The surface that this nanobody covers on a DUF3024 domain-containing protein from Myroides is assembled from strands, parts of helices and several loops, including the C-terminal tail. It mixes aromatic side chains with charged ones.

Target sequence: MGKIVDFDEERIKQFVESLRSDDPEIRKKLDNDFDKDGNSYILVEVRPDWMDPSIIRRHPFAKFKFIGTQKIWKLYWLRANGKWQLYDPLLEVKDLDQIFEEIRKDPYGCFFG

Starting nanobody, which has no reliably predicted placement on the target: EVQLVESGGGLVQPGGSLRLSCAASGFDFEIYSMHWVRQAPGKGLEWIGRINYIGVTNYAPSLKSLVTISRDNSKNTLYLQMNSLRAEDTATYYCVRSEGPGGMSYFDHWGQGTTVTVSS

Structure prediction before any mutation:
């Protein structure tokens, strides 16, 4: 019995894959991944620790939360104080492509510094 | 040791153009977002723009039509092209590295600056 494919999860996976460098040597220094937490997807940047490169750090930078009752996505960014903040420039999104494009453009420096 | 060394400043006439360079060393330049910031005499710091490590640029709205930021990762060099220069563009221009996702509080290294003077 096969699992029903989550179309949205697959699109998020493809987006995260598109952020990864094609160069394996660069991926050792800077890579991307995501974690699923209920209806939320948390995008992370993966880097070796600068003081001890044997330690791999996963730094969250974006969170996509699906609100099933409204069938919308909410986008959050991680502030320097470690708290998630609703991304005010793009509220109540139905189409993940809008979120992907906003993150790539990063017009306010919220996601990629 | 992380080093950022700006160059290319000087005297330019109004309406002219100038390209600034920032030579980076002591770190893996290609995986960092880089910024240009300026300070006019007697004024506070003004953010000009940045180019992130995936190559996307953003600029202060007031400067968007006048400046272009680019990078050459093979030469560890950040560039600022400035066009249609005006007297108010007279400033010391700084190359700045940022580390980490999100937030401008991650400006961790600054160059010494290069001075641009726009005089009539």
């Amino acid at each position: 019995m096969g699992k029903i494919v989550d179309f949205d999860e697959e699109r998020i996976k493809q987006f995260v894959e598109s952020l990864r460098s094609d160069d394996p040597e660069i991926r050792k220094k800077l890579d991307n991944d995501f974690d699923k937490d209920g209806n939320s997807y948390i995008l992370v940047e993966v880097r070796p620790d600068w003081m001890d490169p044997s330690i791999i750090r996963r730094h969250p930078f974006a969170k996509f939360k699906f609100i099933g009752t409204q069938k919308i996505w909410k986008l959050y960014w991680l502030r320097a104080n470690g708290k998630w903040q609703l991304y005010d420039p793009l509220l109540e999104v139905k189409d993940l492509d809008q979120i992907f494009e906003e993150i790539r453009k990063d017009p306010y420096g919220c996601f990629f510094g | 040791e992380v080093q950022l060394v700006e160059s290319g400043g000087g005297l330019v006439q109004p309406g002219g153009s100038l390209r600034l360079s920032c030579a980076a060393s002591g770190f893996d330049f290609e995986i960092y977002s880089m910024h240009w910031v300026r300070q006019a005499p007697g004024k506070g710091l003004e953010w000009i723009g940045r180019i992130n490590y995936i190559g996307v640029t953003n600029y202060a709205p007031s400067l968007k039509s006048l400046v272009t930021i680019s990078r050459d990762n093979s030469k560890n060099t950040l560039y600022l092209q400035m066009n249609s220069l005006r007297a108010e563009d007279t400033a010391t221009y700084y190359c700045v590295r940022s580390e980490g996702p999100g937030g401008m509080s991650y400006f961790d290294h600054w160059g010494q600056g290069t001075t641009v003077t726009v005089s009539s």

Every verdict on binding comes from assessing a predicted complex, so neither structures nor outcomes are measured. Residues are numbered sequentially along each chain, without an antibody scheme, and each round mutates the incumbent, the best design so far.

## Round 1: G103E

G103E, in CDR3, ranks far better than the starting design and becomes the incumbent. The nanobody now has a defined placement, with its Glu103 lying against target Trp77, Arg79 and Ala80. The glutamate forms a salt bridge with Arg79 and a hydrogen bond to the Ala80 backbone, plausibly supplying an anchor that glycine cannot.

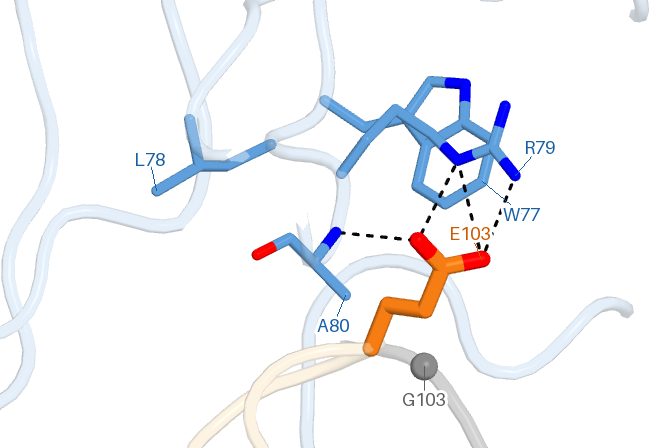
G103E beside target Trp77, Arg79 and Ala80, with the old residue gray, the new orange and the target blue. Here and below, any dashes link polar atoms that lie close in one sampled model; some don't hold up in repeat predictions, and the text doesn't count them.

## Round 2: V56N and D108S

Together, V56N and D108S are computed to be favorable, and both are kept. In CDR2, Val56 only grazes the target, whereas the Asn56 amide hydrogen-bonds to the backbone of target Arg104 and Lys105. In CDR3, Ser108 brushes target Trp50, where Asp108 had no lasting contact. Either change could account for the gain.

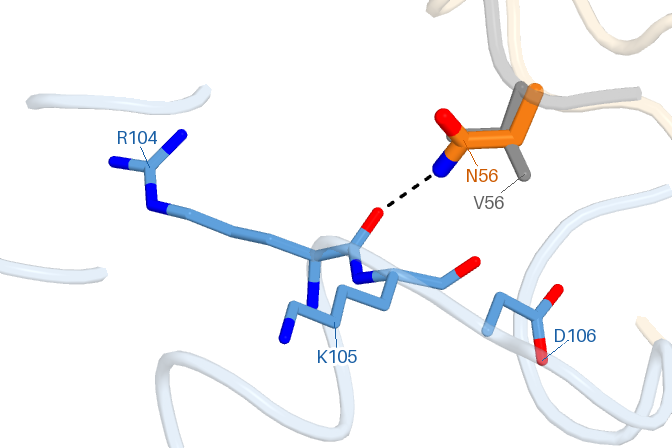
V56N near target Arg104, Lys105 and Asp106.

## Round 3: D28Y and E99S

D28Y with E99S gives a far poorer predicted binder. In the incumbent, Asp28 of CDR1 forms a salt bridge with target Lys29, and Glu99 of CDR3 rests on target Trp50. Without these acids the complex cannot be placed reliably, suggesting that at least one helps orient the nanobody.

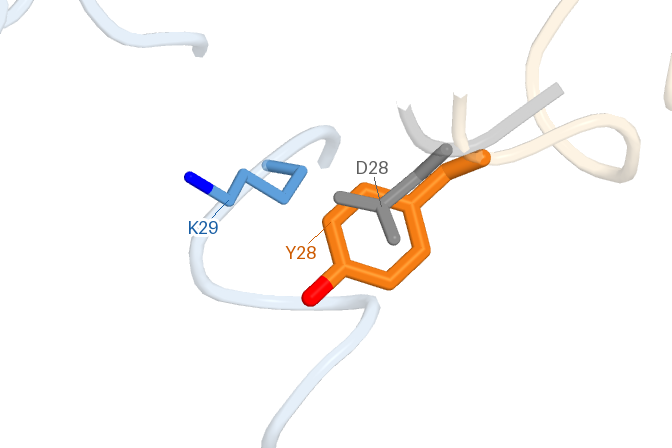
D28Y and target Lys29.

## Round 4: N52A

N52A is predicted to be beneficial and is carried forward. Like the asparagine, Ala52 of CDR2 sits against target Phe112, and a small nonpolar group may suit that ring better. The gain comes even though binder Asn56 and Asn58 lose hydrogen bonds to the target backbone at Lys105 and Asp106.

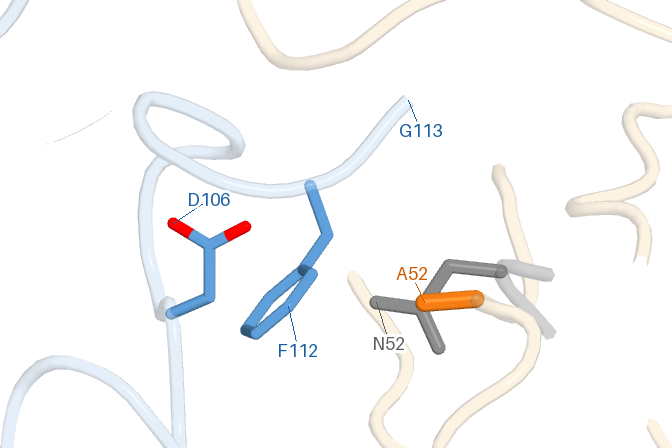
N52A near target Asp106, Phe112 and Gly113.

## Round 5: H35I and G102Q

The pair H35I and G102Q ranks far worse. Binder Gly102 makes main-chain hydrogen bonds with target Phe111 and Phe112, while Gln102 merely skims target Gly109 and Gly113. A side chain here probably obstructs the close approach of the backbones. However, binder position 35 also loses its faint contact with Gly113, and the effects cannot be separated.

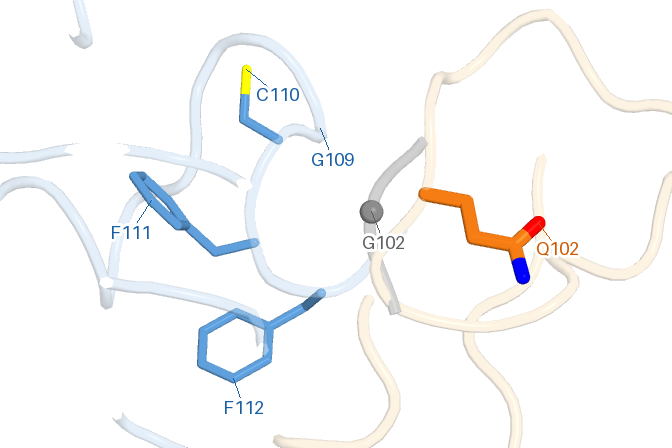
G102Q alongside target Gly109 through Phe112.

## Round 6: E103Y

E103Y is expected to reduce affinity. The tyrosine still meets target Trp77, and reaches target Gly109, Cys110 and the Tyr108 backbone. These new contacts apparently do not repay the loss of the Arg79 salt bridge and the Ala80 hydrogen bond.

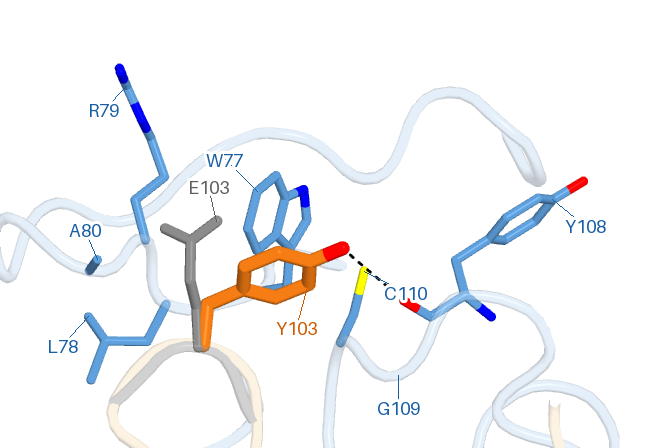
E103Y among target Trp77, Arg79, Tyr108 and Cys110.

## Round 7: I31Q

The CDR1 mutation I31Q is computed to be unfavorable. Glutamine preserves the contacts with target Lys29 and Leu30 and the backbone hydrogen bond to target Arg47, and adds target Ile26. The contacts alone do not explain the decline, though a polar amide may suit these largely aliphatic neighbors less well.

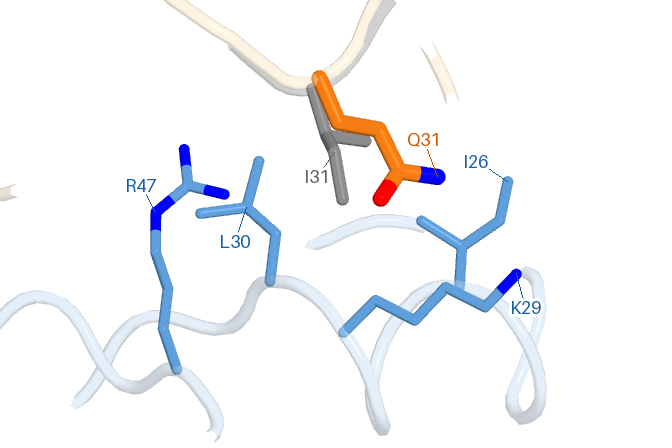
I31Q with target Ile26, Lys29, Leu30 and Arg47.

## Round 8: R97L and Y106I

Combining R97L and Y106I yields a poorer predicted binder. Binder position 97 stays at the fringe of target Trp50, but Ile106 loses the packing that Tyr106 had against that indole. Binder Val2 and Tyr32 now meet Trp50 without rescuing the design. The missing ring is a plausible cause, though R97L may contribute.

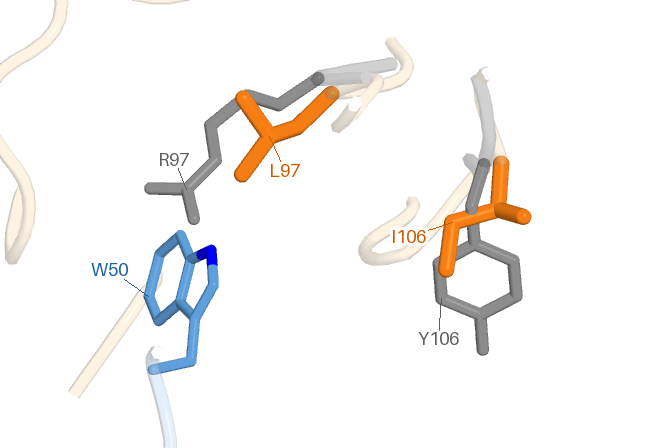
R97L and Y106I around target Trp50.

## Round 9: S33Y and N56Y

S33Y plus N56Y is predicted to be strongly deleterious. Binder Tyr33 extends beyond the serine's contact with target Gly113 to Glu45 and Phe112, while binder Tyr56 gives up the hydrogen bond to target Arg104. Meanwhile, binder Tyr53 and Gly102 lose their hold on Phe112, so the added bulk may displace more useful interactions.

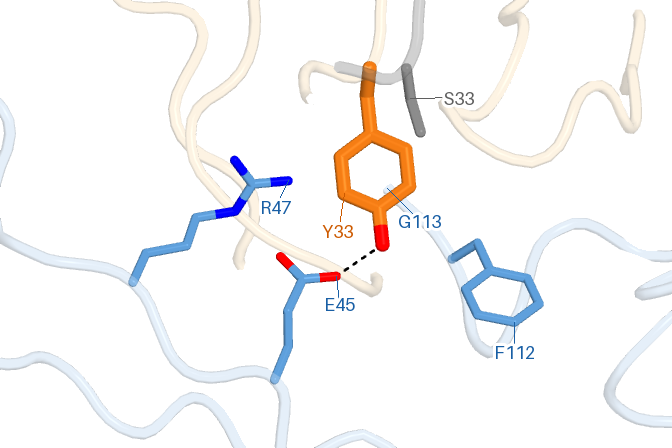
S33Y near target Glu45, Phe112 and Gly113.

## Round 10: Y53R

With Y53R, the design ranks far worse. Tyr53 of CDR2 lies against target Leu30 and Phe112 and hydrogen-bonds to target Glu45. Arginine gains a salt bridge with Glu45 and a hydrogen bond to target Asn32, but leaves Phe112 and brings positive charge close to target Arg47. Repulsion and the loss of the ring probably outweigh the new bonds.

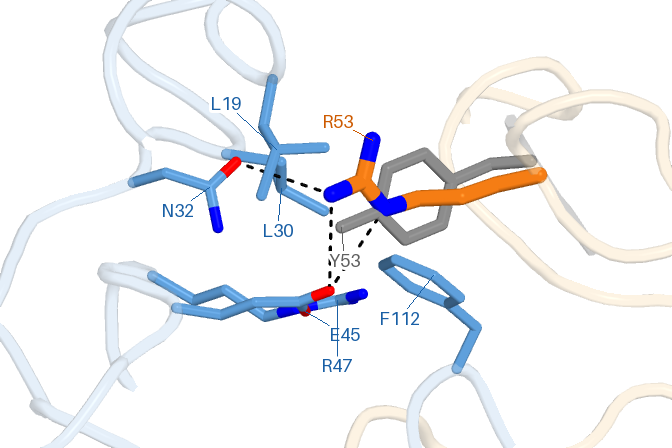
Y53R among target Leu30, Asn32, Glu45, Arg47 and Phe112.

## Round 11: Y53K and N56S

Y53K and N56S together are expected to reduce affinity sharply. Binder Ser56 reproduces the asparagine's contacts, which points toward Lys53 as the cause. The lysine still touches target Leu30 and Phe112 and pairs with Glu45, but it too places a cation near target Arg47.

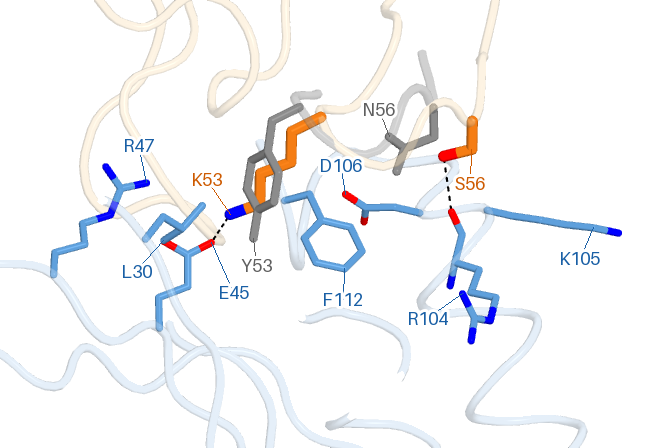
Y53K and N56S with target Glu45, Arg47, Arg104 and Lys105.

## Round 12: A52S and E103V

A52S with E103V is computed to be unfavorable. Binder Ser52 scarcely reaches target Phe112, and binder Gly102 loses its hydrogen bond to that residue. Val103 still covers target Trp77, Arg79 and Ala80, but cannot make the glutamate's polar bonds. Either mutation could be responsible.

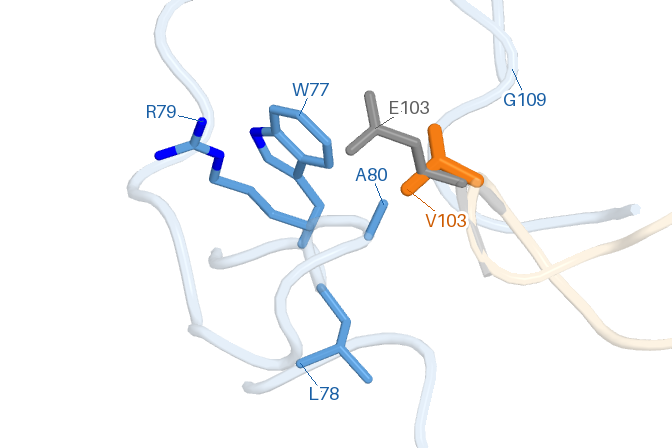
E103V beside target Trp77, Arg79 and Ala80.

## Round 13: N56V and E103G

The reversions N56V and E103G rank worse. Binder Val56 retains contact with target Lys105 but drops the hydrogen bond to Arg104. Binder Gly103 bonds to the main chain of target Leu78 and Ala80, in place of the glutamate's packing and salt bridge. Both losses may matter.

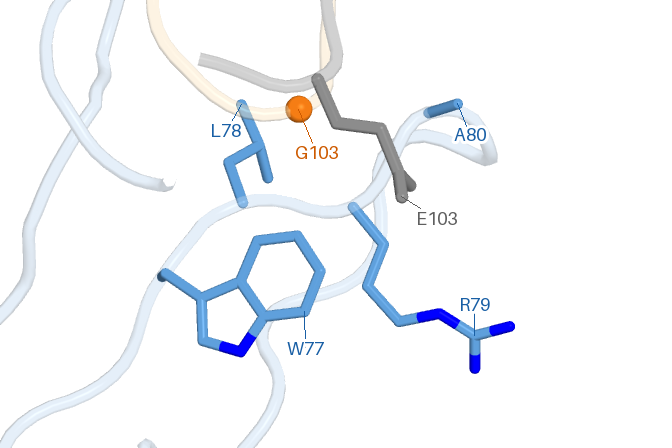
E103G alongside target Trp77 through Ala80.

## Round 14: E103G

On its own, E103G is predicted to be deleterious. The same main-chain bonds to target Leu78 and Ala80 appear, and they seem an incomplete substitute for the acidic side chain. This isolates the value of binder Glu103, although the design now keeps a defined placement without it.

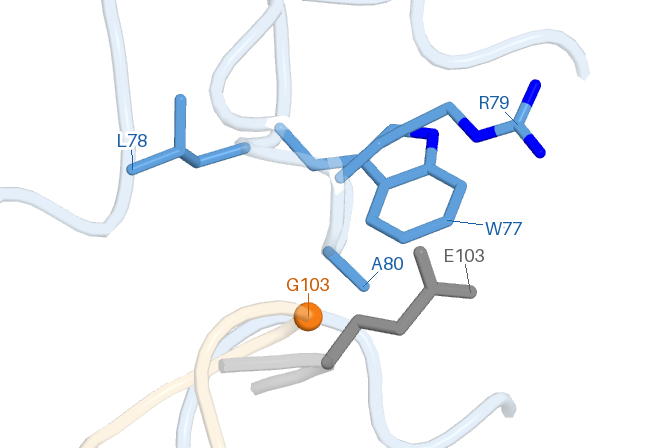
E103G with target Leu78, Arg79 and Ala80.

## Round 15: Y53K

Y53K alone makes a far poorer predicted binder. The lysine pairs with target Glu45 and touches Phe112, but loses Leu30 and again sits near target Arg47. Binder Ile31 and Tyr32 also lose their contacts with Arg47. A cation here appears unable to reach the acid without approaching its basic neighbor.

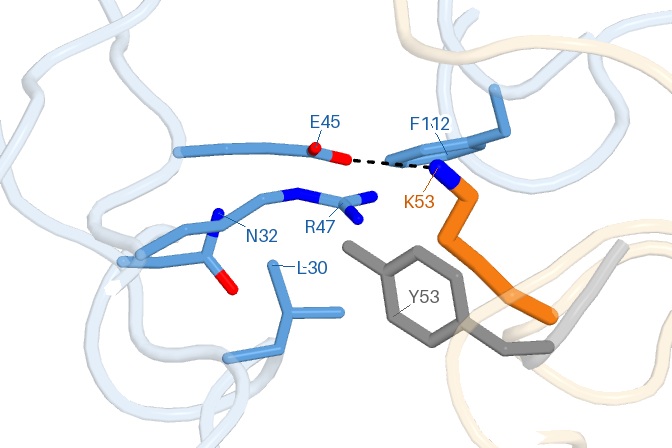
Y53K among target Leu30, Glu45, Arg47 and Phe112.

## Round 16: N56G and Y106F

N56G with Y106F is expected to enhance affinity, and both enter the incumbent. Binder Phe106 keeps the packing against target Trp50, so that contact needs no hydroxyl. Gly56 gives up the hydrogen bond to target Arg104, while binder Arg50 gains one to the backbone of target Asp106, and binder Asn58 settles against target Pro107 and Tyr108. Glycine may let CDR2 seat differently, but neither mutation can be credited alone.

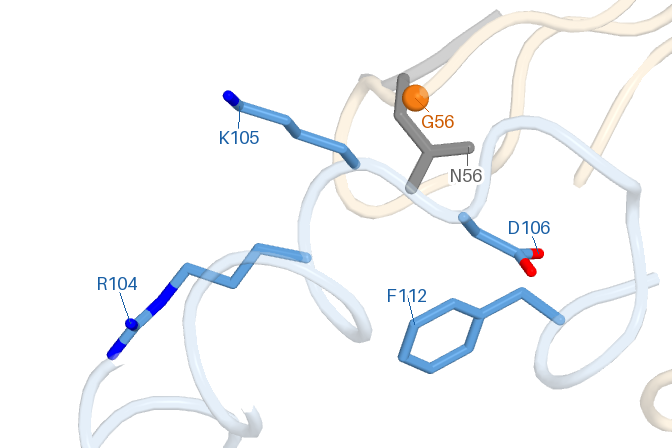
N56G near target Arg104, Lys105 and Asp106.

## The resulting design and the target's preferences

The best design overall is that of round 16. It carries N52A, V56G, G103E, Y106F and D108S relative to the start, ranks far better, and has a confidently predicted interface.

Final sequence: EVQLVESGGGLVQPGGSLRLSCAASGFDFEIYSMHWVRQAPGKGLEWIGRIAYIGGTNYAPSLKSLVTISRDNSKNTLYLQMNSLRAEDTATYYCVRSEGPGEMSFFSHWGQGTTVTVSS

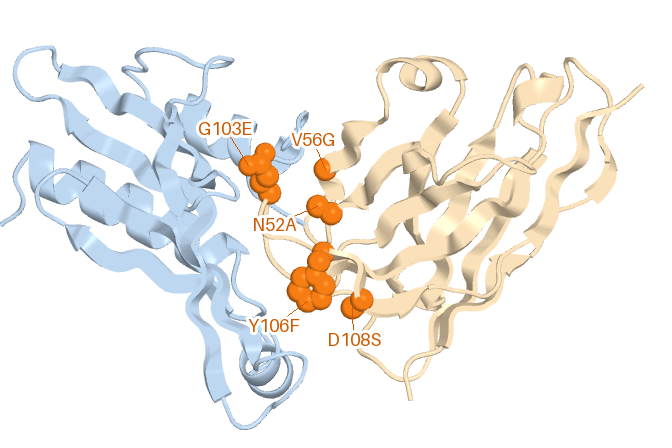
The final complex, with the target pale blue, the binder pale orange and side chains that differ from the start as orange spheres.

The predictions favor an acid at binder position 103, facing target Arg79, and a small nonpolar residue at 52, against target Phe112. They also favor tyrosine at binder 53, where it serves both target Glu45 and the hydrophobic Leu30 and Phe112, and isoleucine over glutamine at binder 31. Single mutations support each of these preferences.

Paired mutations suggest, less firmly, that the binder benefits from Gly102 for backbone pairing with the target's tail, an aromatic ring at 106 against target Trp50, small residues at 33 and 56, and at least one of Asp28 and Glu99. The predictions disfavor positive charge at binder 53, near target Arg47, and probably added bulk against the target's tail, even where it brings new contacts.